The starting design is an 88-residue minibinder that lays an N-terminal loop and three helices against a nuclear transport factor 2 family protein from Pseudonocardiaceae. All structures and binding effects described here are computed predictions, not experimental findings.

Target sequence: MMDTDEKRTAAHEAAVREIYVAFGSGDEAGFLSHIADDVHWETDWEDNWAQHADGPPHFIPIEAKSGVPTFFEIMSGYTFHDLQLVDVIPGPEKVVAQVKLDYTLPSGGRYRDEQLHLWTFGPEGTVIALRHFMDTAKLLAANRGEDTTATSR

Starting binder sequence: MRIPMYPGLPLRRLEKNPDDPRARRALEVALANAEDLDGTEPSLDYAVRSPKLRERFEEFLRSQSESADPRQREIGRALLERLRARAR

Predicted starting complex, target first:
Amino acid sequence: MMDTDEKRTAAHEAAVREIYVAFGSGDEAGFLSHIADDVHWETDWEDNWAQHADGPPHFIPIEAKSGVPTFFEIMSGYTFHDLQLVDVIPGPEKVVAQVKLDYTLPSGGRYRDEQLHLWTFGPEGTVIALRHFMDTAKLLAANRGEDTTATSR
Amino acid sequence: MRIPMYPGLPLRRLEKNPDDPRARRALEVALANAEDLDGTEPSLDYAVRSPKLRERFEEFLRSQSESADPRQREIGRALLERLRARAR
């Protein structure tokens, strides 16, 4: 007795949870299984300063699934101390993942933040777009080598 | 839900540069954060894809098996056994 929107919402939530588990385990094939061939990875946000101000390398725009393995290669240069999927807020087309993370960047800087990740699903049930939202001032400082966890509020 | 960060990502870095000290540090962190050894299966599958990577990861696991930290010793021994079972 579920309508199409309820079925899509449940499937999309499950897919997003599977994506983070695959990422943590280094399961590239499992991760890519959720990604549409023509995915728009970090391409739909105008003037994202993290992409244009000598930002961290993992915000490069990617226009196709074949480029997503580059994201995995880039992230291999980071040391993850913690990654928590705090909540998943799903809808029939878009899913927001609330994520806490703590990592050391290739620069040696340290970054601890709570981010929102916006996953957009197409009609075939795969991801057609991804976008990160975070504290860019903190991230850029860490990308320059700062330990941004040493200056607590 | 905590997402365990298993060795799979740092292994990619180690494959590209076997002597990369940051890769070894990241492997140490990944092992310290591991919750479930069965979750490491994709990392072990990746490690055996080349003899050079397998050799480097085996060396790392042997060093962890002799760590002063009891948790690192236990995890290191368990993963070394699983790695060797795959590599035969």

The binder's loop runs along a target strand, with M1 and I3 making backbone hydrogen bonds to target L85 and L83. Binder I3, M5 and L9 cover a hydrophobic surface that includes target Y20, V21, F23, F72 and F80, while the backbone of binder Y6 bonds to target G24. On helix 1, R12 and K16 form salt bridges with target E28 and E73. Helix 2 passes over target T79, and P42 on helix 3 rests against target D27.

Each new design is made from the template, meaning the best design so far, and is compared with it.

Introduce N33Q and what you get is a large improvement in predicted binding. On helix 2, N33 only grazes target F80 and H81, whereas Q33 donates a hydrogen bond to the backbone of F80. Glutamine carries the same amide one methylene farther out, which probably supplies the reach needed to meet the strand. This design becomes the template.

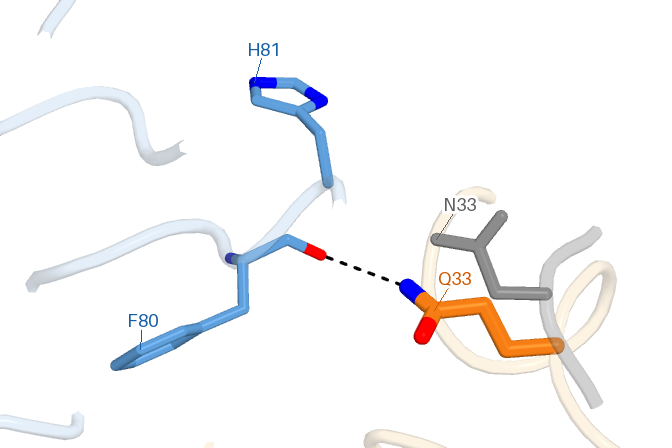
N33Q is shown beside target F80 and H81, with the old side chain in gray, the new one in orange and target residues in blue. Only one of the repeated predictions is pictured each time, with dashes for its possible hydrogen bonds; some don't hold up in repeat predictions, and the text doesn't count them.

The swap R12S seems, in the model, to hurt binding badly. Arginine forms a salt bridge with target E28, while the short, neutral serine only brushes target G26, E28 and F72. Binder K16 takes up the bridge to E28, but binder Y6 loses its hold on target G24 and S25, and binder L9 shifts from target F80 to F72. The damage therefore appears to spread beyond one ion pair. The template keeps R12.

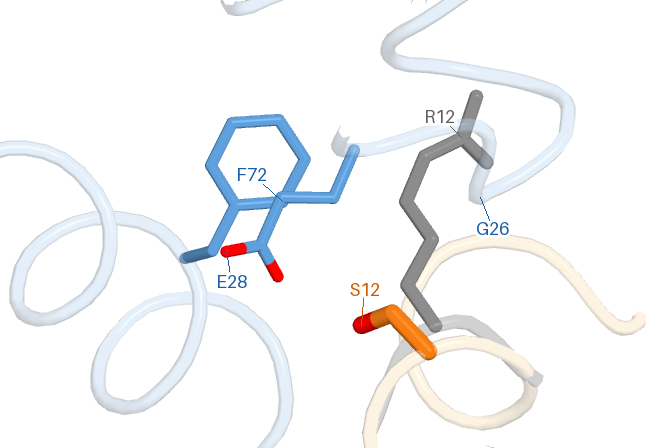
R12S is shown near target G26, E28 and F72, with the old binder laid onto the new pose.

Under S43E, predicted binding to the target is far worse. S43 on helix 3 makes only light contact with target S25, and the glutamate variant cannot be placed reliably on the target. A larger, negative side chain may be unwelcome so near target D27 and E28, though there are no dependable new contacts to confirm this. S43 stays.

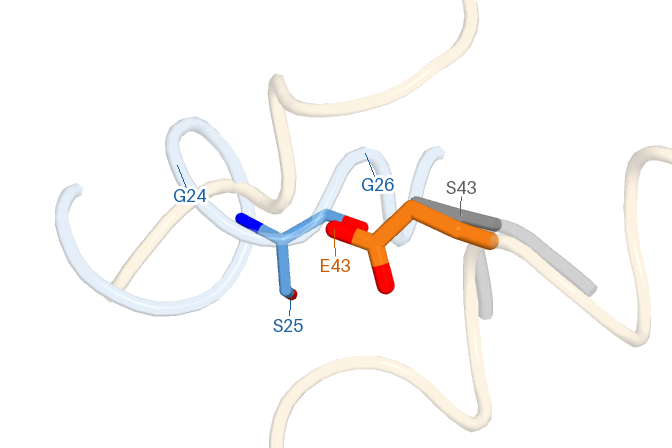
S43E is shown near target G24, S25 and G26, with the variant laid onto the earlier design's pose.

If the binder is given Y46R, it is expected to bind the target better. Y46 on helix 3 has no lasting contact with the target, but R46 forms a salt bridge with target E28. Binder R12 also gains a salt bridge to target E73 and settles against target F72 and S76. This acidic area apparently has room for another long, positive side chain. The template now carries N33Q+Y46R.

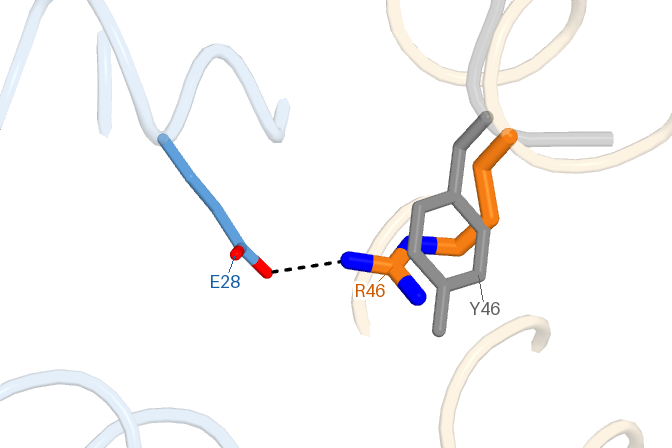
Y46R is shown with target E28.

Introduce M5I and the result is a decline in predicted binding. In the binder's loop, M5 nestles among target F23, G24, F80 and L83. Isoleucine keeps only the phenylalanines, and binder V29 loses contact with target H81. Both side chains are hydrophobic, so shape is the likely cause: flexible methionine can extend where the shorter, beta-branched isoleucine cannot. M5 is retained.

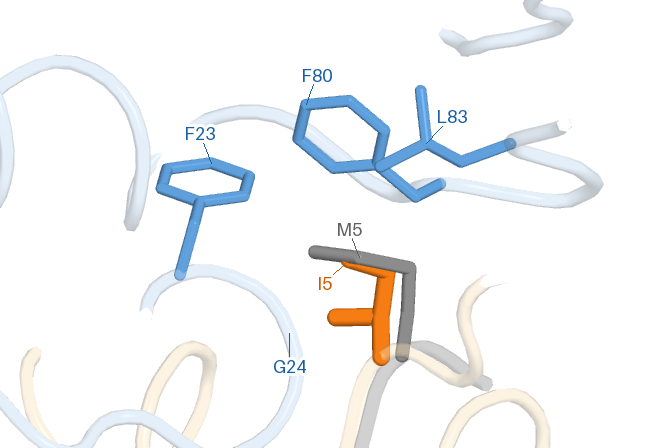
M5I is shown among target F23, G24, F80 and L83.

The pair M1Q+E35K seems, by prediction, to hurt binding. Q1 preserves the backbone hydrogen bond to target L85, and binder position 35, in a loop, has no stable target contact as either glutamate or lysine. The contacts do not explain the decline, and this design alone cannot assign it to either swap. The template is unchanged.

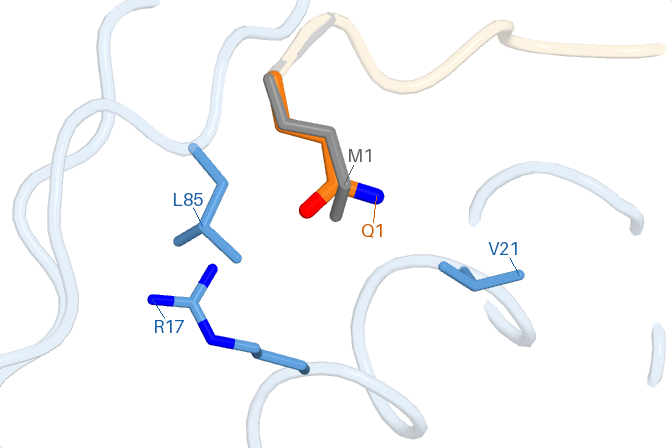
The M1Q swap of M1Q+E35K is shown with target R17, V21 and L85.

Under L31H, modelled binding is much worse. Neither side chain at this helix 2 position engages the target, yet binder M5 loses target F23 and binder Y6 loses target G24 and S25. New contacts appear, including binder R2 with target Q84, but evidently do not compensate. Leucine may support the binder's own fold in a way that the more polar histidine cannot, so that the swap displaces the loop indirectly. L31 stays.

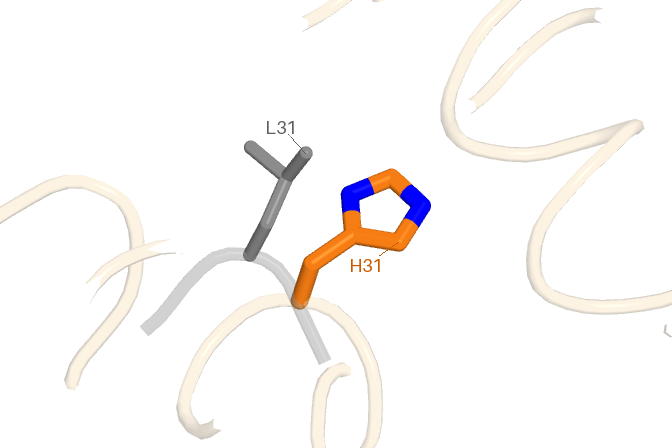
L31H is shown with no target residue close enough to be drawn.

If the binder is given R13K, it is predicted to bind the target worse. R13 on helix 1 lies against target S76 and G77 and hydrogen-bonds to the G77 backbone. Lysine retains only the S76 contact. Since the charge is conserved, the loss probably reflects the reach and hydrogen-bonding geometry of arginine's guanidinium group. The template keeps R13.

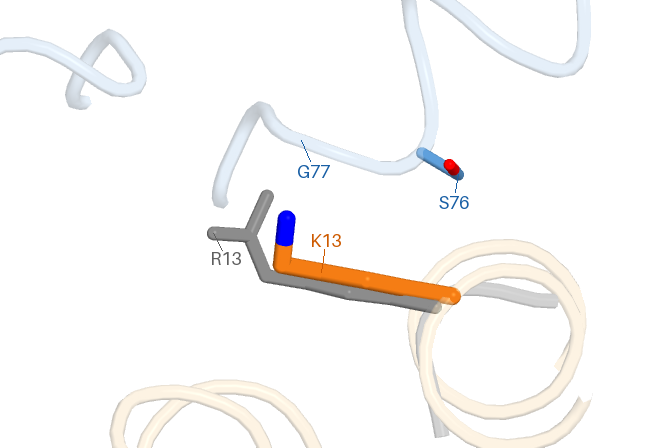
R13K is shown beside target S76 and G77.

Introduce M1Q+L31H and what you get is a decline in computed binding. Q1 holds the backbone bond to target L85, and H31 has no steady partner on the target. As with L31H alone, binder M5 parts from target F23 and binder Y6 from target G24 and S25. The repeated pattern points to the histidine as the likely cause, and the pair is set aside.

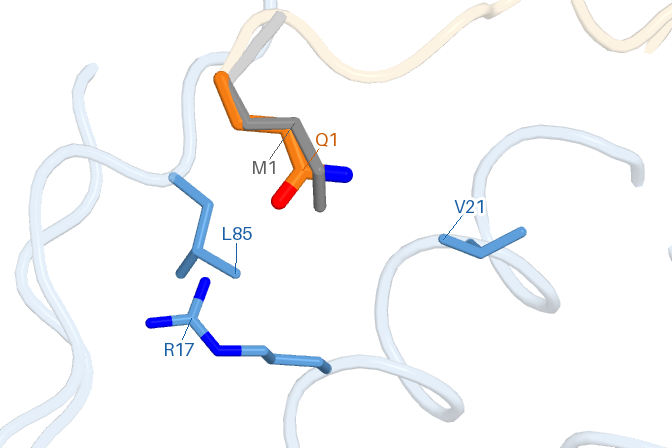
The M1Q swap of M1Q+L31H is shown with target R17, V21 and L85.

On its own, M1Q seems not to matter much for predicted binding. The bond to target L85 survives, as it involves only backbone atoms, and glutamine adds a hydrogen bond to target R17. Such a bond at a chain end may gain little over bonding to water. The result also suggests that the earlier declines with M1Q depended on its partner swaps. The template remains as it was.

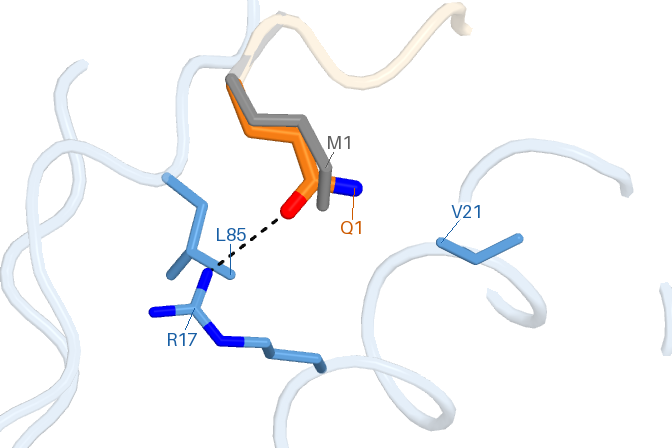
M1Q is shown with target R17, V21 and L85.

Under A26Y, binding is predicted to be far worse. A26 on helix 2 just skims target T79, whereas tyrosine spreads across target Y78, T79 and F80. Binder R12 and Q33 gain hydrogen bonds too, but binder R13 loses its bond to target G77 and binder P42 leaves target S25. The bulky ring may push the binder out of its previous seating, so added contacts need not mean a better fit. A26 stays.

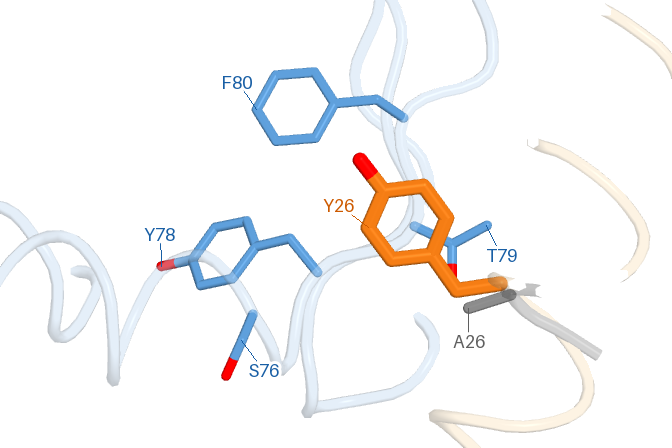
A26Y is shown with target S76, Y78, T79 and F80.

If the binder is given R12L, it is expected to bind much more weakly. In the current template, R12 forms salt bridges with target E28 and E73 while lying against target F72 and S76. Leucine keeps only the F72 contact. It can imitate the hydrocarbon stem of arginine, but the charged tip appears to be what this site needs. R12 is retained.

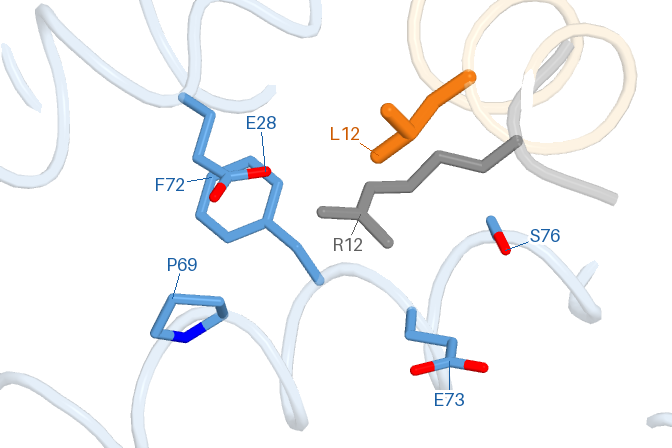
R12L is shown among target E28, P69, F72, E73 and S76.

Introduce P42S and the prediction is a steep decline in binding. The proline ring on helix 3 sits against target S25 and D27, while serine makes only glancing contact with target S25, G26 and D27. Proline also restricts its own backbone, so the swap may cost both a close fit and local rigidity. The template keeps P42.

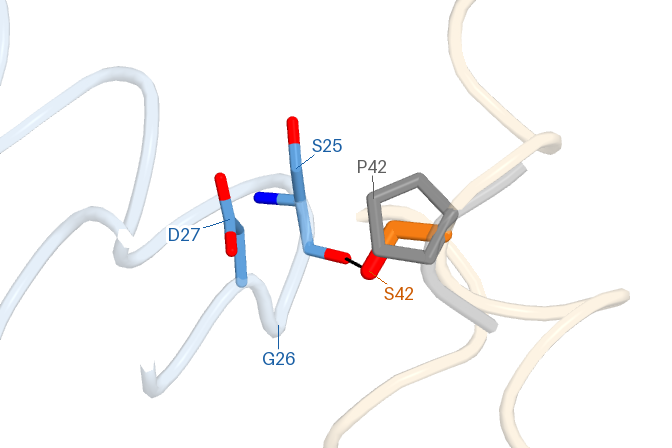
P42S is shown beside target S25, G26 and D27.

The pair M1F+R22V seems, in the model, to hurt binding severely. In the template, M1 bonds to the backbone of target L85, and R22 on helix 2 bonds to that of target P106. The variant has no trustworthy bound arrangement. Valine cannot make arginine's side-chain hydrogen bond, and phenylalanine may fit poorly at the chain end, but this design cannot separate the two effects. Neither swap is kept.

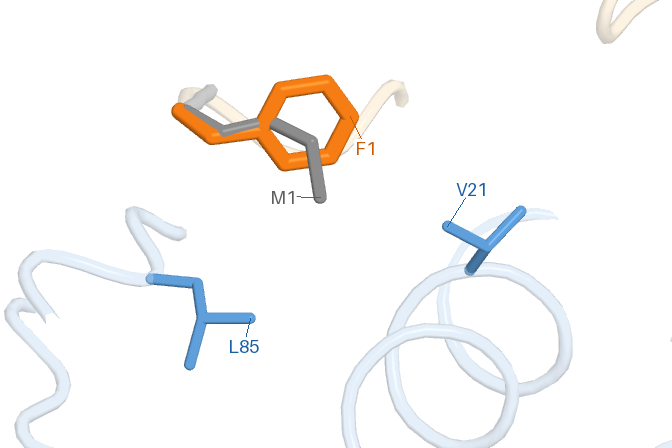
The M1F swap of M1F+R22V is shown with target V21 and L85.

Under R12D, computed binding is far worse. The arginine that bridged target E28 and E73 gives way to a short acid, and the model no longer settles on a placement for the binder. Repulsion from those glutamates is plausible. However, neutral serine and leucine also fare badly, so the common cause is probably the loss of a long, positive side chain. R12 stays.

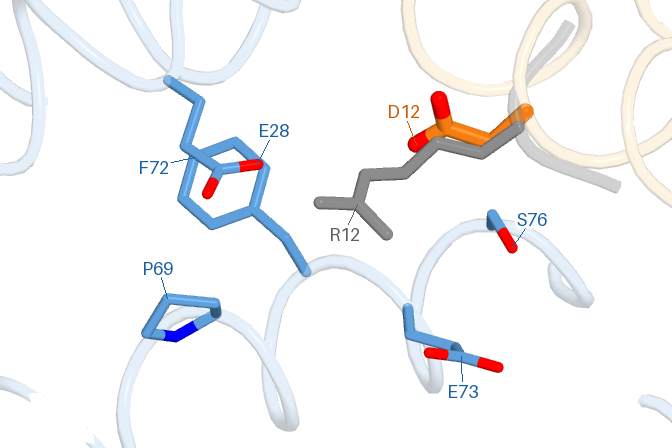
R12D is shown among target E28, P69, F72, E73 and S76.

If the binder is given M1Q+A34V, it is predicted to bind the target better. Q1 keeps the backbone bond to target L85 and adds the hydrogen bond to target R17. Binder position 34, in the loop after helix 2, has no persistent target contact before or after. Because M1Q alone makes little difference on the same template, the gain appears to require A34V, by itself or together with Q1. The contacts do not show why, although valine might steady the binder's own structure. Both swaps enter the template.

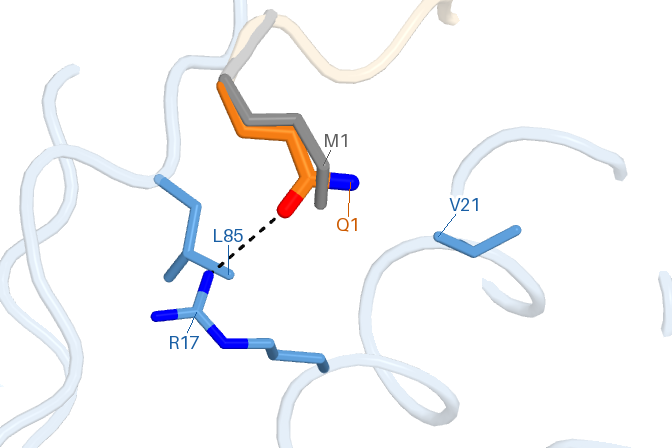
The M1Q swap of M1Q+A34V is shown with target R17, V21 and L85.

Introduce R22L and what you get is essentially no shift in predicted binding. Leucine gives up the hydrogen bond to the backbone of target P106 and finds no replacement, and binder R13 no longer lies closely against target G77. The P106 bond thus looks dispensable, and its loss alone is unlikely to explain the result for M1F+R22V. With nothing gained, the template keeps R22.

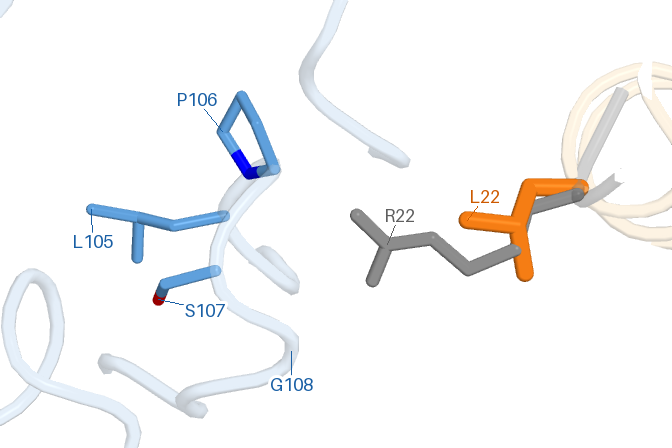
R22L is shown near target L105, P106, S107 and G108.

The swap R2K seems to make little difference to modelled binding. In the template's N-terminal loop, R2 only grazes target D82, L83 and Q84, whereas lysine forms a salt bridge with D82. The charge is unchanged, and an ion pair may return little more than it costs to strip water from its partners. R2 stays.

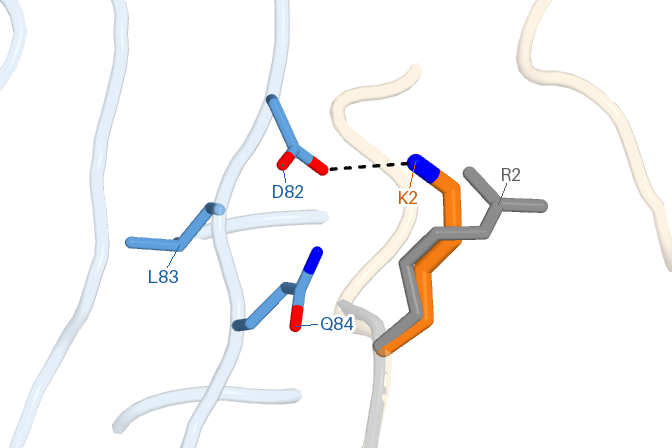
R2K is shown beside target D82, L83 and Q84.

The best design overall carries M1Q+N33Q+A34V+Y46R. It is predicted to bind far better than the starting design, and its interface is modelled with confidence.

Final binder sequence: QRIPMYPGLPLRRLEKNPDDPRARRALEVALAQVEDLDGTEPSLDRAVRSPKLRERFEEFLRSQSESADPRQREIGRALLERLRARAR

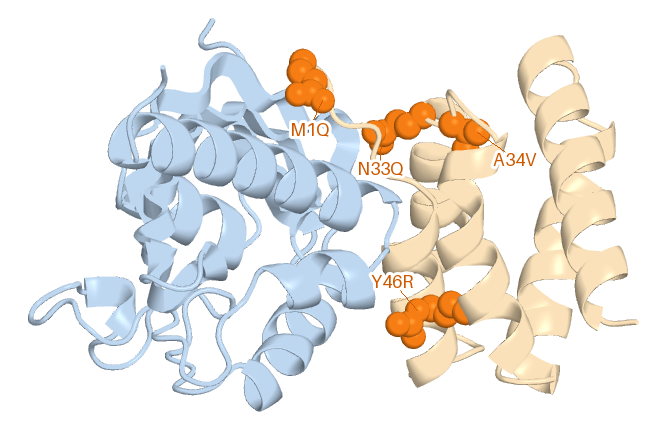
The whole final complex is shown with the target in pale blue, the binder in pale orange and the side chains changed by M1Q+N33Q+A34V+Y46R as orange spheres.

For this target, the predictions favor a binder whose N-terminal loop pairs its backbone with target L83, L85 and G24, while binder I3, M5 and L9 cover the hydrophobic surface around target F23 and F80. Position 5 does better with flexible methionine than with branched isoleucine. Next to that surface, the target's acidic side chains favor arginine, with binder R12 reaching both E28 and E73 and binder R46 joining it at E28. Target backbone groups appear to reward hydrogen-bond donors long enough to reach them, namely binder R13 at target G77 and binder Q33 at target F80.

Where the helices approach the target, the predictions favor the compact binder residues A26, P42 and S43. Away from the interface they favor L31, and V34 in the company of Q1, while binder positions 1, 2 and 22 tolerate at least some change. The swaps to avoid are those that remove arginine from 12 or 13, put a bulky ring at 26, bring histidine to 31, trade the proline at 42 for serine, or place glutamate at 43 near the target's acidic patch.